# Mutating a nanobody against SigV

A tryptophan is the most distinctive residue of the helical site considered here, alongside phenylalanines, methionines and charged side chains. The target is SigV, a bacterial RNA polymerase sigma factor, and the binder is a nanobody. All structures and binding effects are computed rather than measured, and may be mistaken.

Target sequence: MALRCRLGEPAAFAELVARMERPLLYFARSIVRDDDAAMDVLQAVWMTAFRGLRRLEEPSALRTWLYRVTRGHAVGHVRRDVARASAERSLAEDAEEASPPEDDGRFDAEDAAAVHRALDALDVRHREVLVLHFLEDMPVADVAAVVGCPPGTVKSRIFHAKRALKEALRRQGHGT

Starting nanobody: EVQLVESGGGLVQAGGSLRLSCVASGIRIRRRMLAWYRQPPGNERDWVATILSSLTDYADSVKGRFTVSRDNAKNTLYLQMNSLEPEDTATYYCWDFYSAIWGQGTLVTVSS

Backbone model:
Amino acid sequence: MALRCRLGEPAAFAELVARMERPLLYFARSIVRDDDAAMDVLQAVWMTAFRGLRRLEEPSALRTWLYRVTRGHAVGHVRRDVARASAERSLAEDAEEASPPEDDGRFDAEDAAAVHRALDALDVRHREVLVLHFLEDMPVADVAAVVGCPPGTVKSRIFHAKRALKEALRRQGHGT
Amino acid sequence: EVQLVESGGGLVQAGGSLRLSCVASGIRIRRRMLAWYRQPPGNERDWVATILSSLTDYADSVKGRFTVSRDNAKNTLYLQMNSLEPEDTATYYCWDFYSAIWGQGTLVTVSS
Repeated sequence: MALRCRLGEPAAFAELVARMERPLLYFARSIVRDDDAAMDVLQAVWMTAFRGLRRLEEPSALRTWLYRVTRGHAVGHVRRDVARASAERSLAEDAEEASPPEDDGRFDAEDAAAVHRALDALDVRHREVLVLHFLEDMPVADVAAVVGCPPGTVKSRIFHAKRALKEALRRQGHGT
Repeated sequence: EVQLVESGGGLVQAGGSLRLSCVASGIRIRRRMLAWYRQPPGNERDWVATILSSLTDYADSVKGRFTVSRDNAKNTLYLQMNSLEPEDTATYYCWDFYSAIWGQGTLVTVSS
């Protein structure tokens, strides 16, 4: 797939999009709070990928590269929203609270739904490393490449994020 | 079913301009990733331009001379081609990345 995309096969790119759209959208959603924003992030990702795949030196790095591109656009989107909200706050004291993300995937298991709700309760830095490492089965070295941190920092962040997730799951179990 | 129909090709003198149209049916082009490709006589298809929402990108050979745009109300993709050169002679196709569908193409001939 990655080699065919580098050779400029239009159908190969469509196959890549079909395979990667859902997991990348979920990852973007874990960073941005709004479904429309997550879709806008993914559109920017596909434009960046379309141009950049011809330059990818290692086809095996395609997946990690796509997650890095996705994170870059998602973080950039959040930064622009914060700057806009700060400017509006200096004129008015009203800040719109972001709506919780709606889960567009109807999971077949109740345990999966509980995990996704618990992930949504976490700080974004904890949530992103758990999504990458456990849901996307990404090794620590690749997570480090995506988030732009040394592997040791990623290991520590995963450790603390797992504790935060366990606590969030426990709270949801007591809320039944 | 998705269909893409290109039009607006023809014979034009070097330095001239043309605007190509690609009318879509079976899809809404709003927020859709669409592209223009071209196939010079005896050669393979080459990428020309891509549009997705408000984002556009161009091949280096056409940057600054060609502009891709769309009209959502008419469900139509456009390629404005200015400062045409004989090297721009090709059959031009529009492409929908999601459905993987090509149009039938429109021939552009640029005479020296």

Numbering is sequential along each chain, not by an antibody scheme.

## Trial 1: L52K, D57H, A100S

The starting nanobody, the first working design, has no reliable pose, so Leu52 and Asp57 in CDR2 and Ala100 in CDR3 have no assignable contacts. With L52K, D57H and A100S, it underperforms in silico. The variant also lacks a dependable pose, leaving the decline unexplained, and the mutations are dropped.

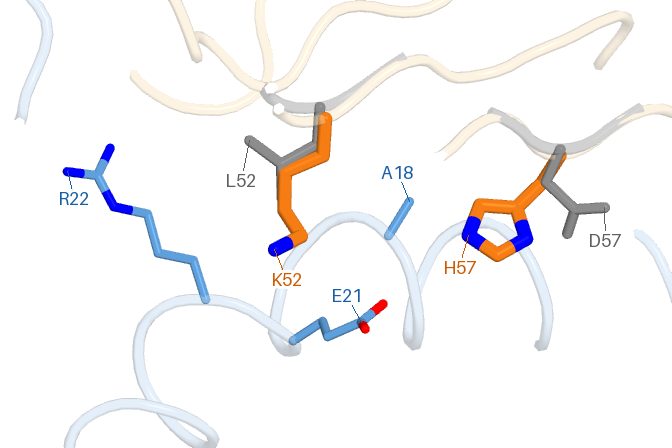
L52K and D57H with the old binder laid onto the new pose, showing old side chains in gray, new ones in orange and target Ala18, Glu21 and Arg22 in blue. Here and below, any dashes link polar atoms that lie close in one sampled model; the text follows the consensus of the predictions, so the two can differ.

## Trial 2: R31Y, L55F, F97Y

R31Y, L55F and F97Y put a new aromatic side chain in each CDR, again at positions with unknown contacts. The variant is predicted to bind more weakly. No trustworthy pose emerges to suggest why, and the starting sequence stays.

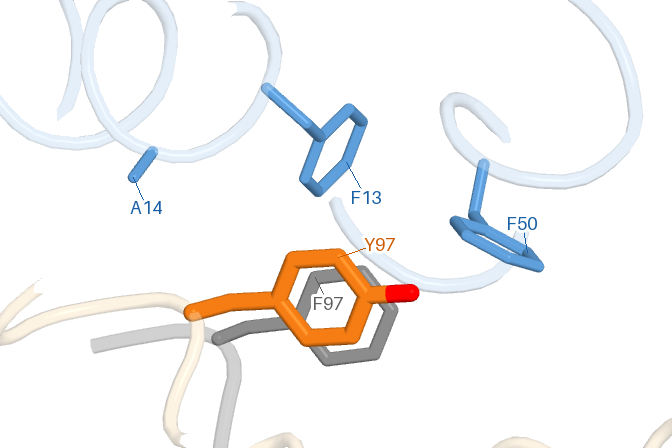
F97Y with target Phe13, Ala14 and Phe50.

## Trial 3: L52H, W95M, F97I

L52H makes a CDR2 position more polar, while W95M and F97I remove rings from CDR3. None of the old residues has a defined partner. This combination outperforms the start in silico by a wide margin and becomes the working design.

A pose now appears, with binder His52 against target Gln43 and Met47, Met95 against target Pro10, and Ile97 against target Phe13 and Phe50. Less bulk in CDR3 may help the surfaces meet, but this trial cannot credit any one mutation.

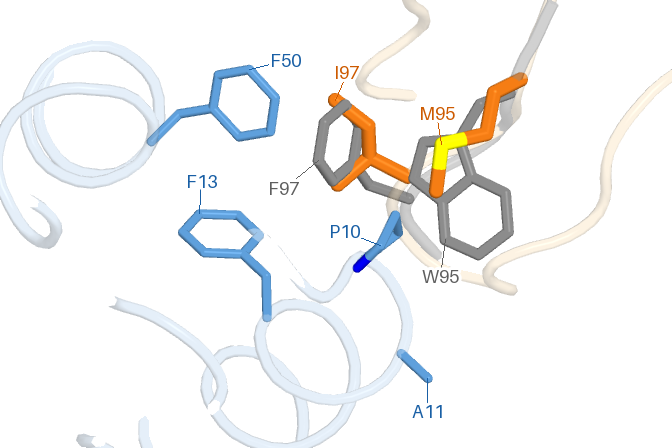
F97I and W95M with target Pro10, Ala11, Phe13 and Phe50.

## Trial 4: M33V, L55F, T56W

M33V shortens a CDR1 residue touching target Phe13, Trp46, Met47 and Phe50. In CDR2, L55F enlarges a residue against target Gln43, Ala44 and Met47, and T56W one that grazes Met47. Predicted binding is far weaker, and the set is discarded. The pose becomes uncertain, perhaps through lost methionine packing, crowding by the new rings, or both.

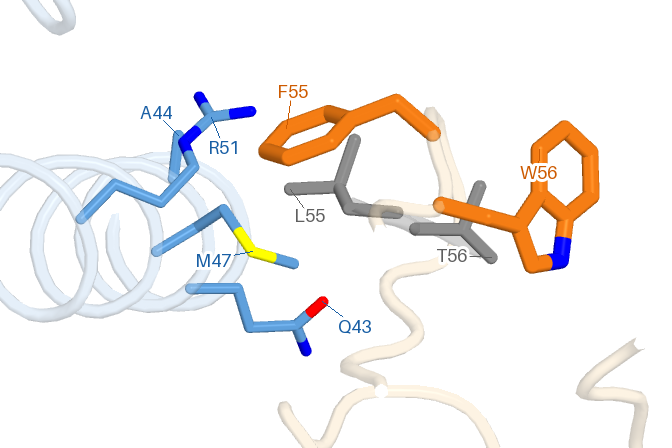
L55F and T56W with target Gln43, Ala44, Met47 and Arg51.

## Trial 5: Y98A

Y98A removes a CDR3 ring that rests on target Val17. The variant underperforms in silico, so Tyr98 stays. Alanine only brushes target Ala14 and is probably too short to replace the ring's packing.

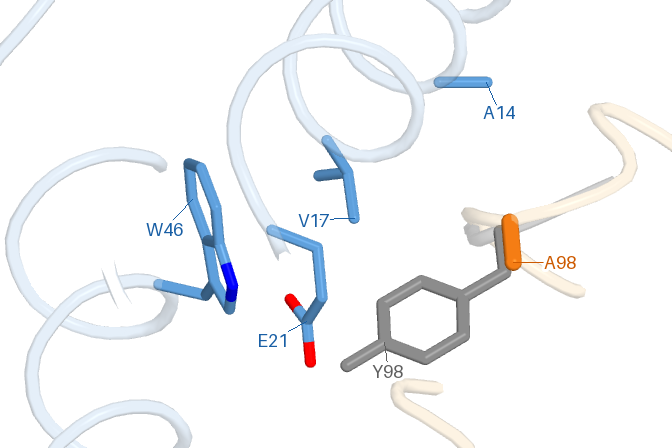
Y98A with target Ala14, Val17, Glu21 and Trp46.

## Trial 6: H52A

H52A trims the CDR2 histidine lying against target Gln43 and Met47. The result is predicted to bind more tightly and is carried forward.

Ala52 itself scarcely reaches those residues. However, binder Arg31 gains a salt bridge to target Asp36 and a backbone hydrogen bond to Gln43, and binder Tyr98 meets target Trp46. Binder Ser53 loses a hydrogen bond to Gln43, and binder Ala100 leaves target Ala11. A small residue at 52 may let neighboring loops settle more favorably.

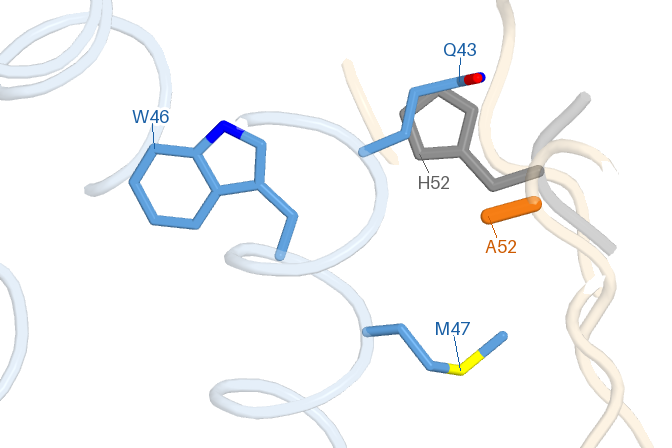
H52A with target Gln43, Trp46 and Met47.

## Trial 7: I97F

I97F restores the original CDR3 phenylalanine where isoleucine touches target Phe13 and Phe50. It outperforms the working design in silico and is adopted.

The ring keeps both partners and adds target Pro10 and Ala14. Binder Met33, Thr50 and Ala52 gain contact with target Phe13, Phe50 and Gln43, respectively, while Met33 leaves target Met47 and binder Tyr98 leaves target Trp46. With so much shifting, the gain need not come from the ring's own contacts.

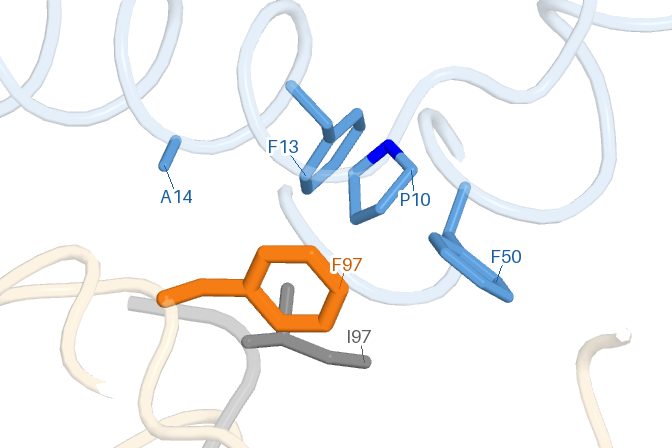
I97F with target Pro10, Phe13, Ala14 and Phe50.

## Trial 8: A52L

A52L returns the starting leucine to CDR2, where alanine now sits against target Gln43 and Met47. The variant is predicted to bind much more weakly, and Ala52 is retained.

Leucine keeps only Gln43, which loses its backbone hydrogen bonds with binder Arg31 and Ser53, as well as its packing with Ser53. Together with the histidine result, this suggests that larger side chains here hold the loops away from the helix.

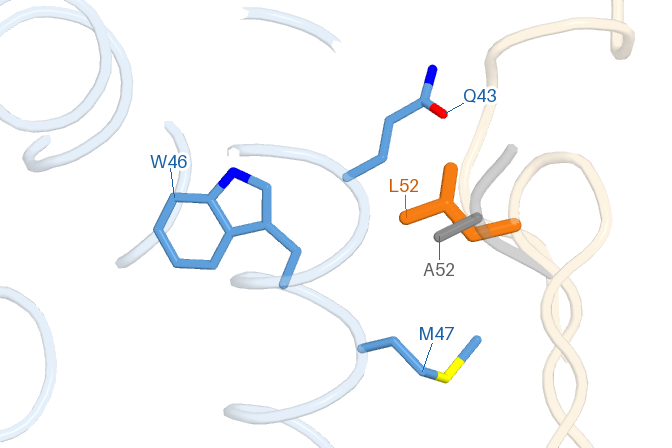
A52L with target Gln43, Trp46 and Met47.

## Trial 9: R31K

R31K replaces a CDR1 arginine that touches target Asp36 and Met39, forms salt bridges with Asp36 and Asp40, and makes a backbone hydrogen bond to Gln43. Predicted binding is about the same, so Arg31 stays. Lysine keeps the Met39, Asp40 and Gln43 interactions, while binder Arg30 takes over Asp36. Either positive side chain appears to suit this acidic patch.

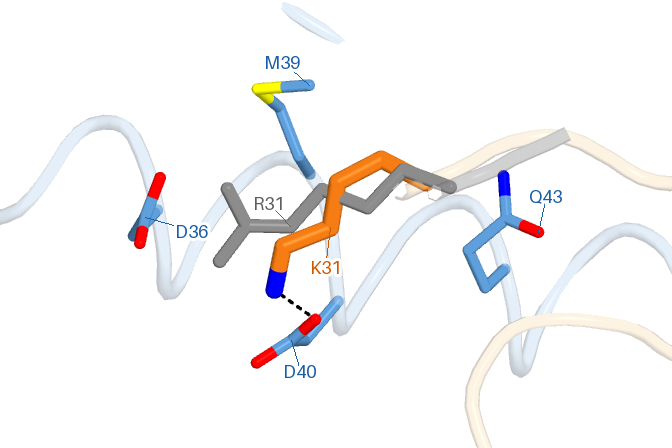
R31K with target Asp36, Met39, Asp40 and Gln43.

## Trial 10: F97L

F97L exchanges the CDR3 ring contacting target Pro10, Phe13, Ala14 and Phe50 for an aliphatic group. The two designs perform comparably in silico, and Phe97 remains. Leucine still reaches Phe13 and Phe50. Some contacts elsewhere disappear, but new ones, from binder Met33 to target Met47 and binder Tyr98 to target Trp46, may compensate.

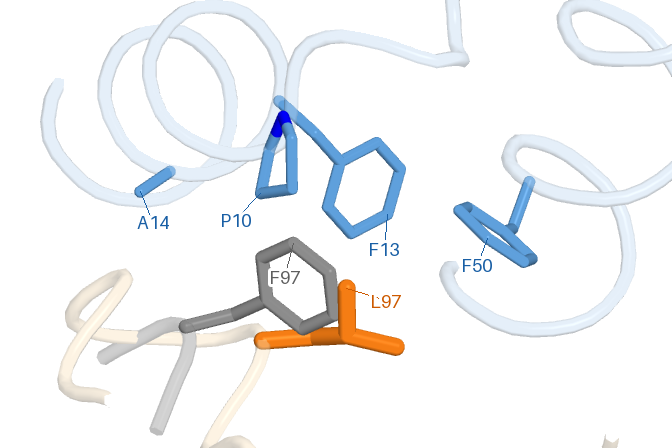
F97L with target Pro10, Phe13, Ala14 and Phe50.

## Trial 11: F97Q

F97Q puts a polar amide where the ring meets that same nonpolar target patch. Computed binding hardly changes, and the mutation is not adopted. Glutamine also lies against target Phe13 and Phe50 as surrounding contacts rearrange, suggesting that the position needs neither a ring nor a strongly hydrophobic residue.

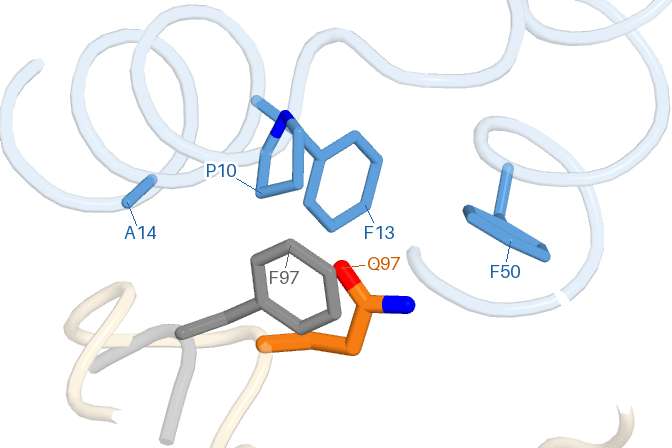
F97Q with target Pro10, Phe13, Ala14 and Phe50.

## Trial 12: R31D, A52P, Y98P

R31D reverses the charge facing target Asp36 and Asp40, and A52P puts proline beside target Gln43 and Met47. Y98P replaces a tyrosine that now touches target Val17 and Glu21 and hydrogen bonds to Glu21 and Gln43.

The variant heavily underperforms in silico and is set aside. It has no credible pose. Charge repulsion, backbone strain from proline and lost tyrosine contacts are all plausible causes that cannot be separated here.

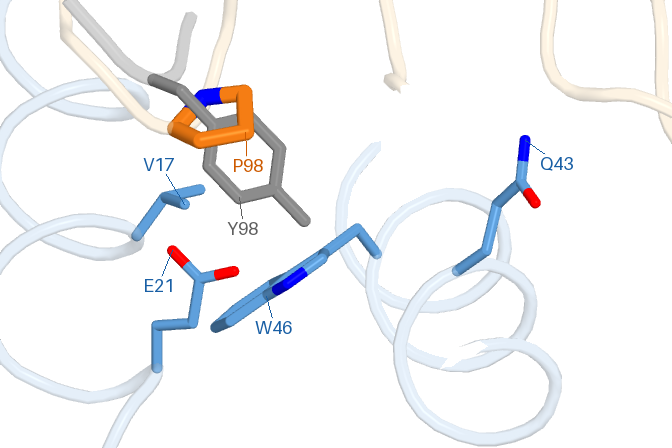
Y98P with target Val17, Glu21, Gln43 and Trp46.

## Trial 13: F97Y

F97Y adds a hydroxyl to the CDR3 ring lying against target Pro10, Phe13, Ala14 and Phe50. The prediction is essentially level, leaving the working design as it is. Tyrosine keeps the same partners, so its hydroxyl seems to be accommodated without adding anything.

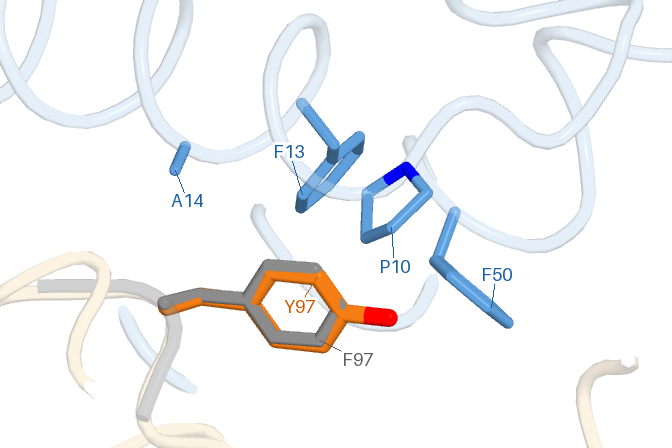
F97Y with target Pro10, Phe13, Ala14 and Phe50.

## Trial 14: A100W

A100W greatly enlarges a CDR3 residue that just skims target Ala14. The nanobody is predicted to bind far more weakly, so Ala100 is kept. It can no longer be placed reliably on the target, possibly because the indole has no room or reshapes the loop.

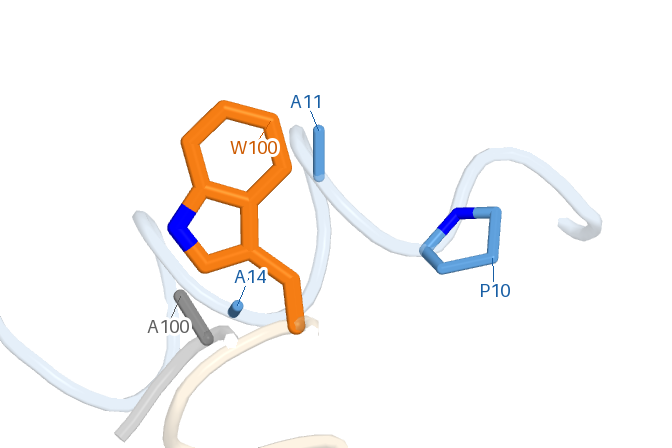
A100W with target Pro10, Ala11 and Ala14.

## Trial 15: D57P

D57P replaces the CDR2 aspartate that lies against target Arg51 and forms a salt bridge with it. Modelled binding weakens sharply, and Asp57 stays. No convincing pose remains. Proline both removes the charge and restricts the backbone, and either effect could be responsible.

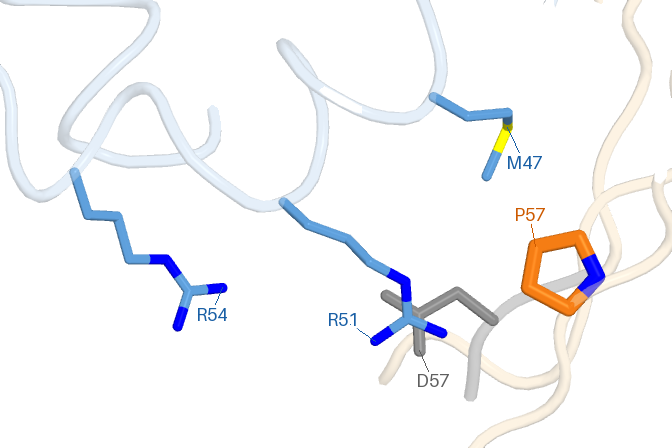
D57P with target Met47, Arg51 and Arg54.

## Trial 16: Y98V

Y98V substitutes a short, branched side chain for the CDR3 tyrosine that reaches target Val17, Glu21 and Gln43. It underperforms in silico and is dropped. Valine finds no lasting target contact. Like alanine, it probably lacks the length and hydrogen bonding ability that tyrosine supplies.

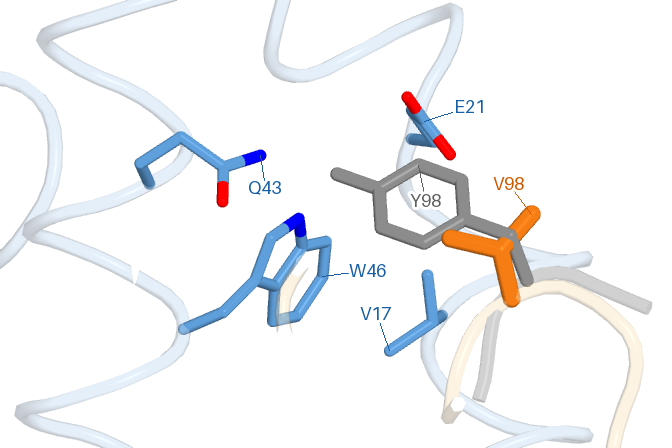
Y98V with target Val17, Glu21, Gln43 and Trp46.

## Trial 17: L55G

L55G deletes the CDR2 side chain covering target Ala44 and Met47. Much weaker binding is predicted, so Leu55 remains.

Glycine makes only glancing contact with Met47. Binder Ser54 picks up Ala44, but binder Arg31, Thr50 and Ala52 lose their packing against target Met39, Phe50 and Met47, respectively. Lost hydrophobic burial and a looser loop may both contribute.

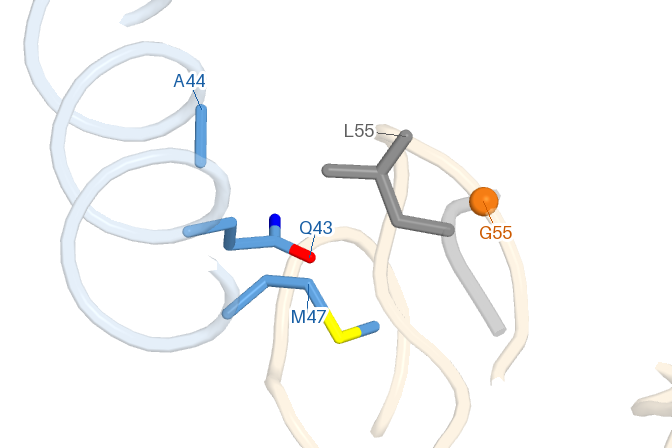
L55G with target Gln43, Ala44 and Met47.

## Trial 18: F97T

F97T places a small polar residue where the CDR3 ring spans target Pro10, Phe13, Ala14 and Phe50. It roughly matches the working design in silico and is not carried forward. Threonine retains Phe13 and Phe50, and gains elsewhere may offset losses. The contacts do not explain why threonine keeps pace with phenylalanine when isoleucine, with the same partners, does not.

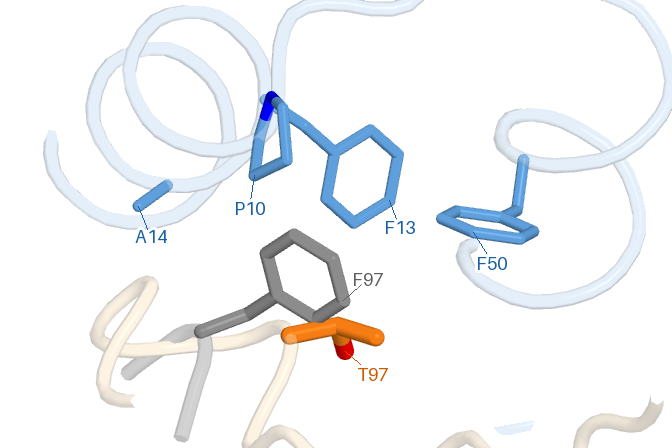
F97T with target Pro10, Phe13, Ala14 and Phe50.

## The overall best design

The best design is the one from trial 7: EVQLVESGGGLVQAGGSLRLSCVASGIRIRRRMLAWYRQPPGNERDWVATIASSLTDYADSVKGRFTVSRDNAKNTLYLQMNSLEPEDTATYYCMDFYSAIWGQGTLVTVSS

It far outperforms the start in silico, with moderate confidence in its predicted interface, yet differs only by L52A and W95M. Trial 8 isolates the value of Ala52. That variant also amounts to the start plus W95M and has a defined pose, suggesting that Met95 helps establish one.

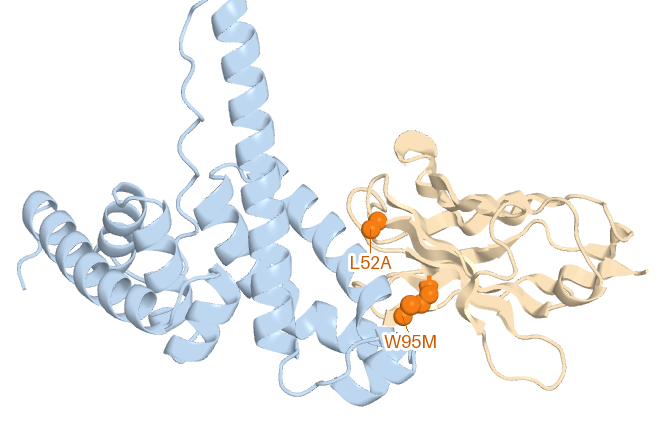
The final complex, with the target pale blue, the binder pale orange and the side chains changed by L52A and W95M as orange spheres.

## What SigV wants from a binder

The predictions favor a close hydrophobic fit around target Met47 and Phe50, with a small alanine at binder position 52 and leucine at 55. Binder Met33 covers target Phe13, Trp46 and Phe50, though it is never mutated alone. Binder Met95 joins framework Tyr37 and Trp102 around target Pro10.

Around this core, they favor a positive residue at binder position 31 for target Asp36 and Asp40, binder Asp57 opposite target Arg51, and binder Tyr98 reaching target Val17, Glu21 and Gln43. Position 97 is permissive: phenylalanine, tyrosine, leucine, glutamine and threonine fare alike, although isoleucine trails phenylalanine.

In the binder, the predictions argue against bulk at 52, tryptophan at 100, glycine at 55, proline at 57 and short side chains at 98.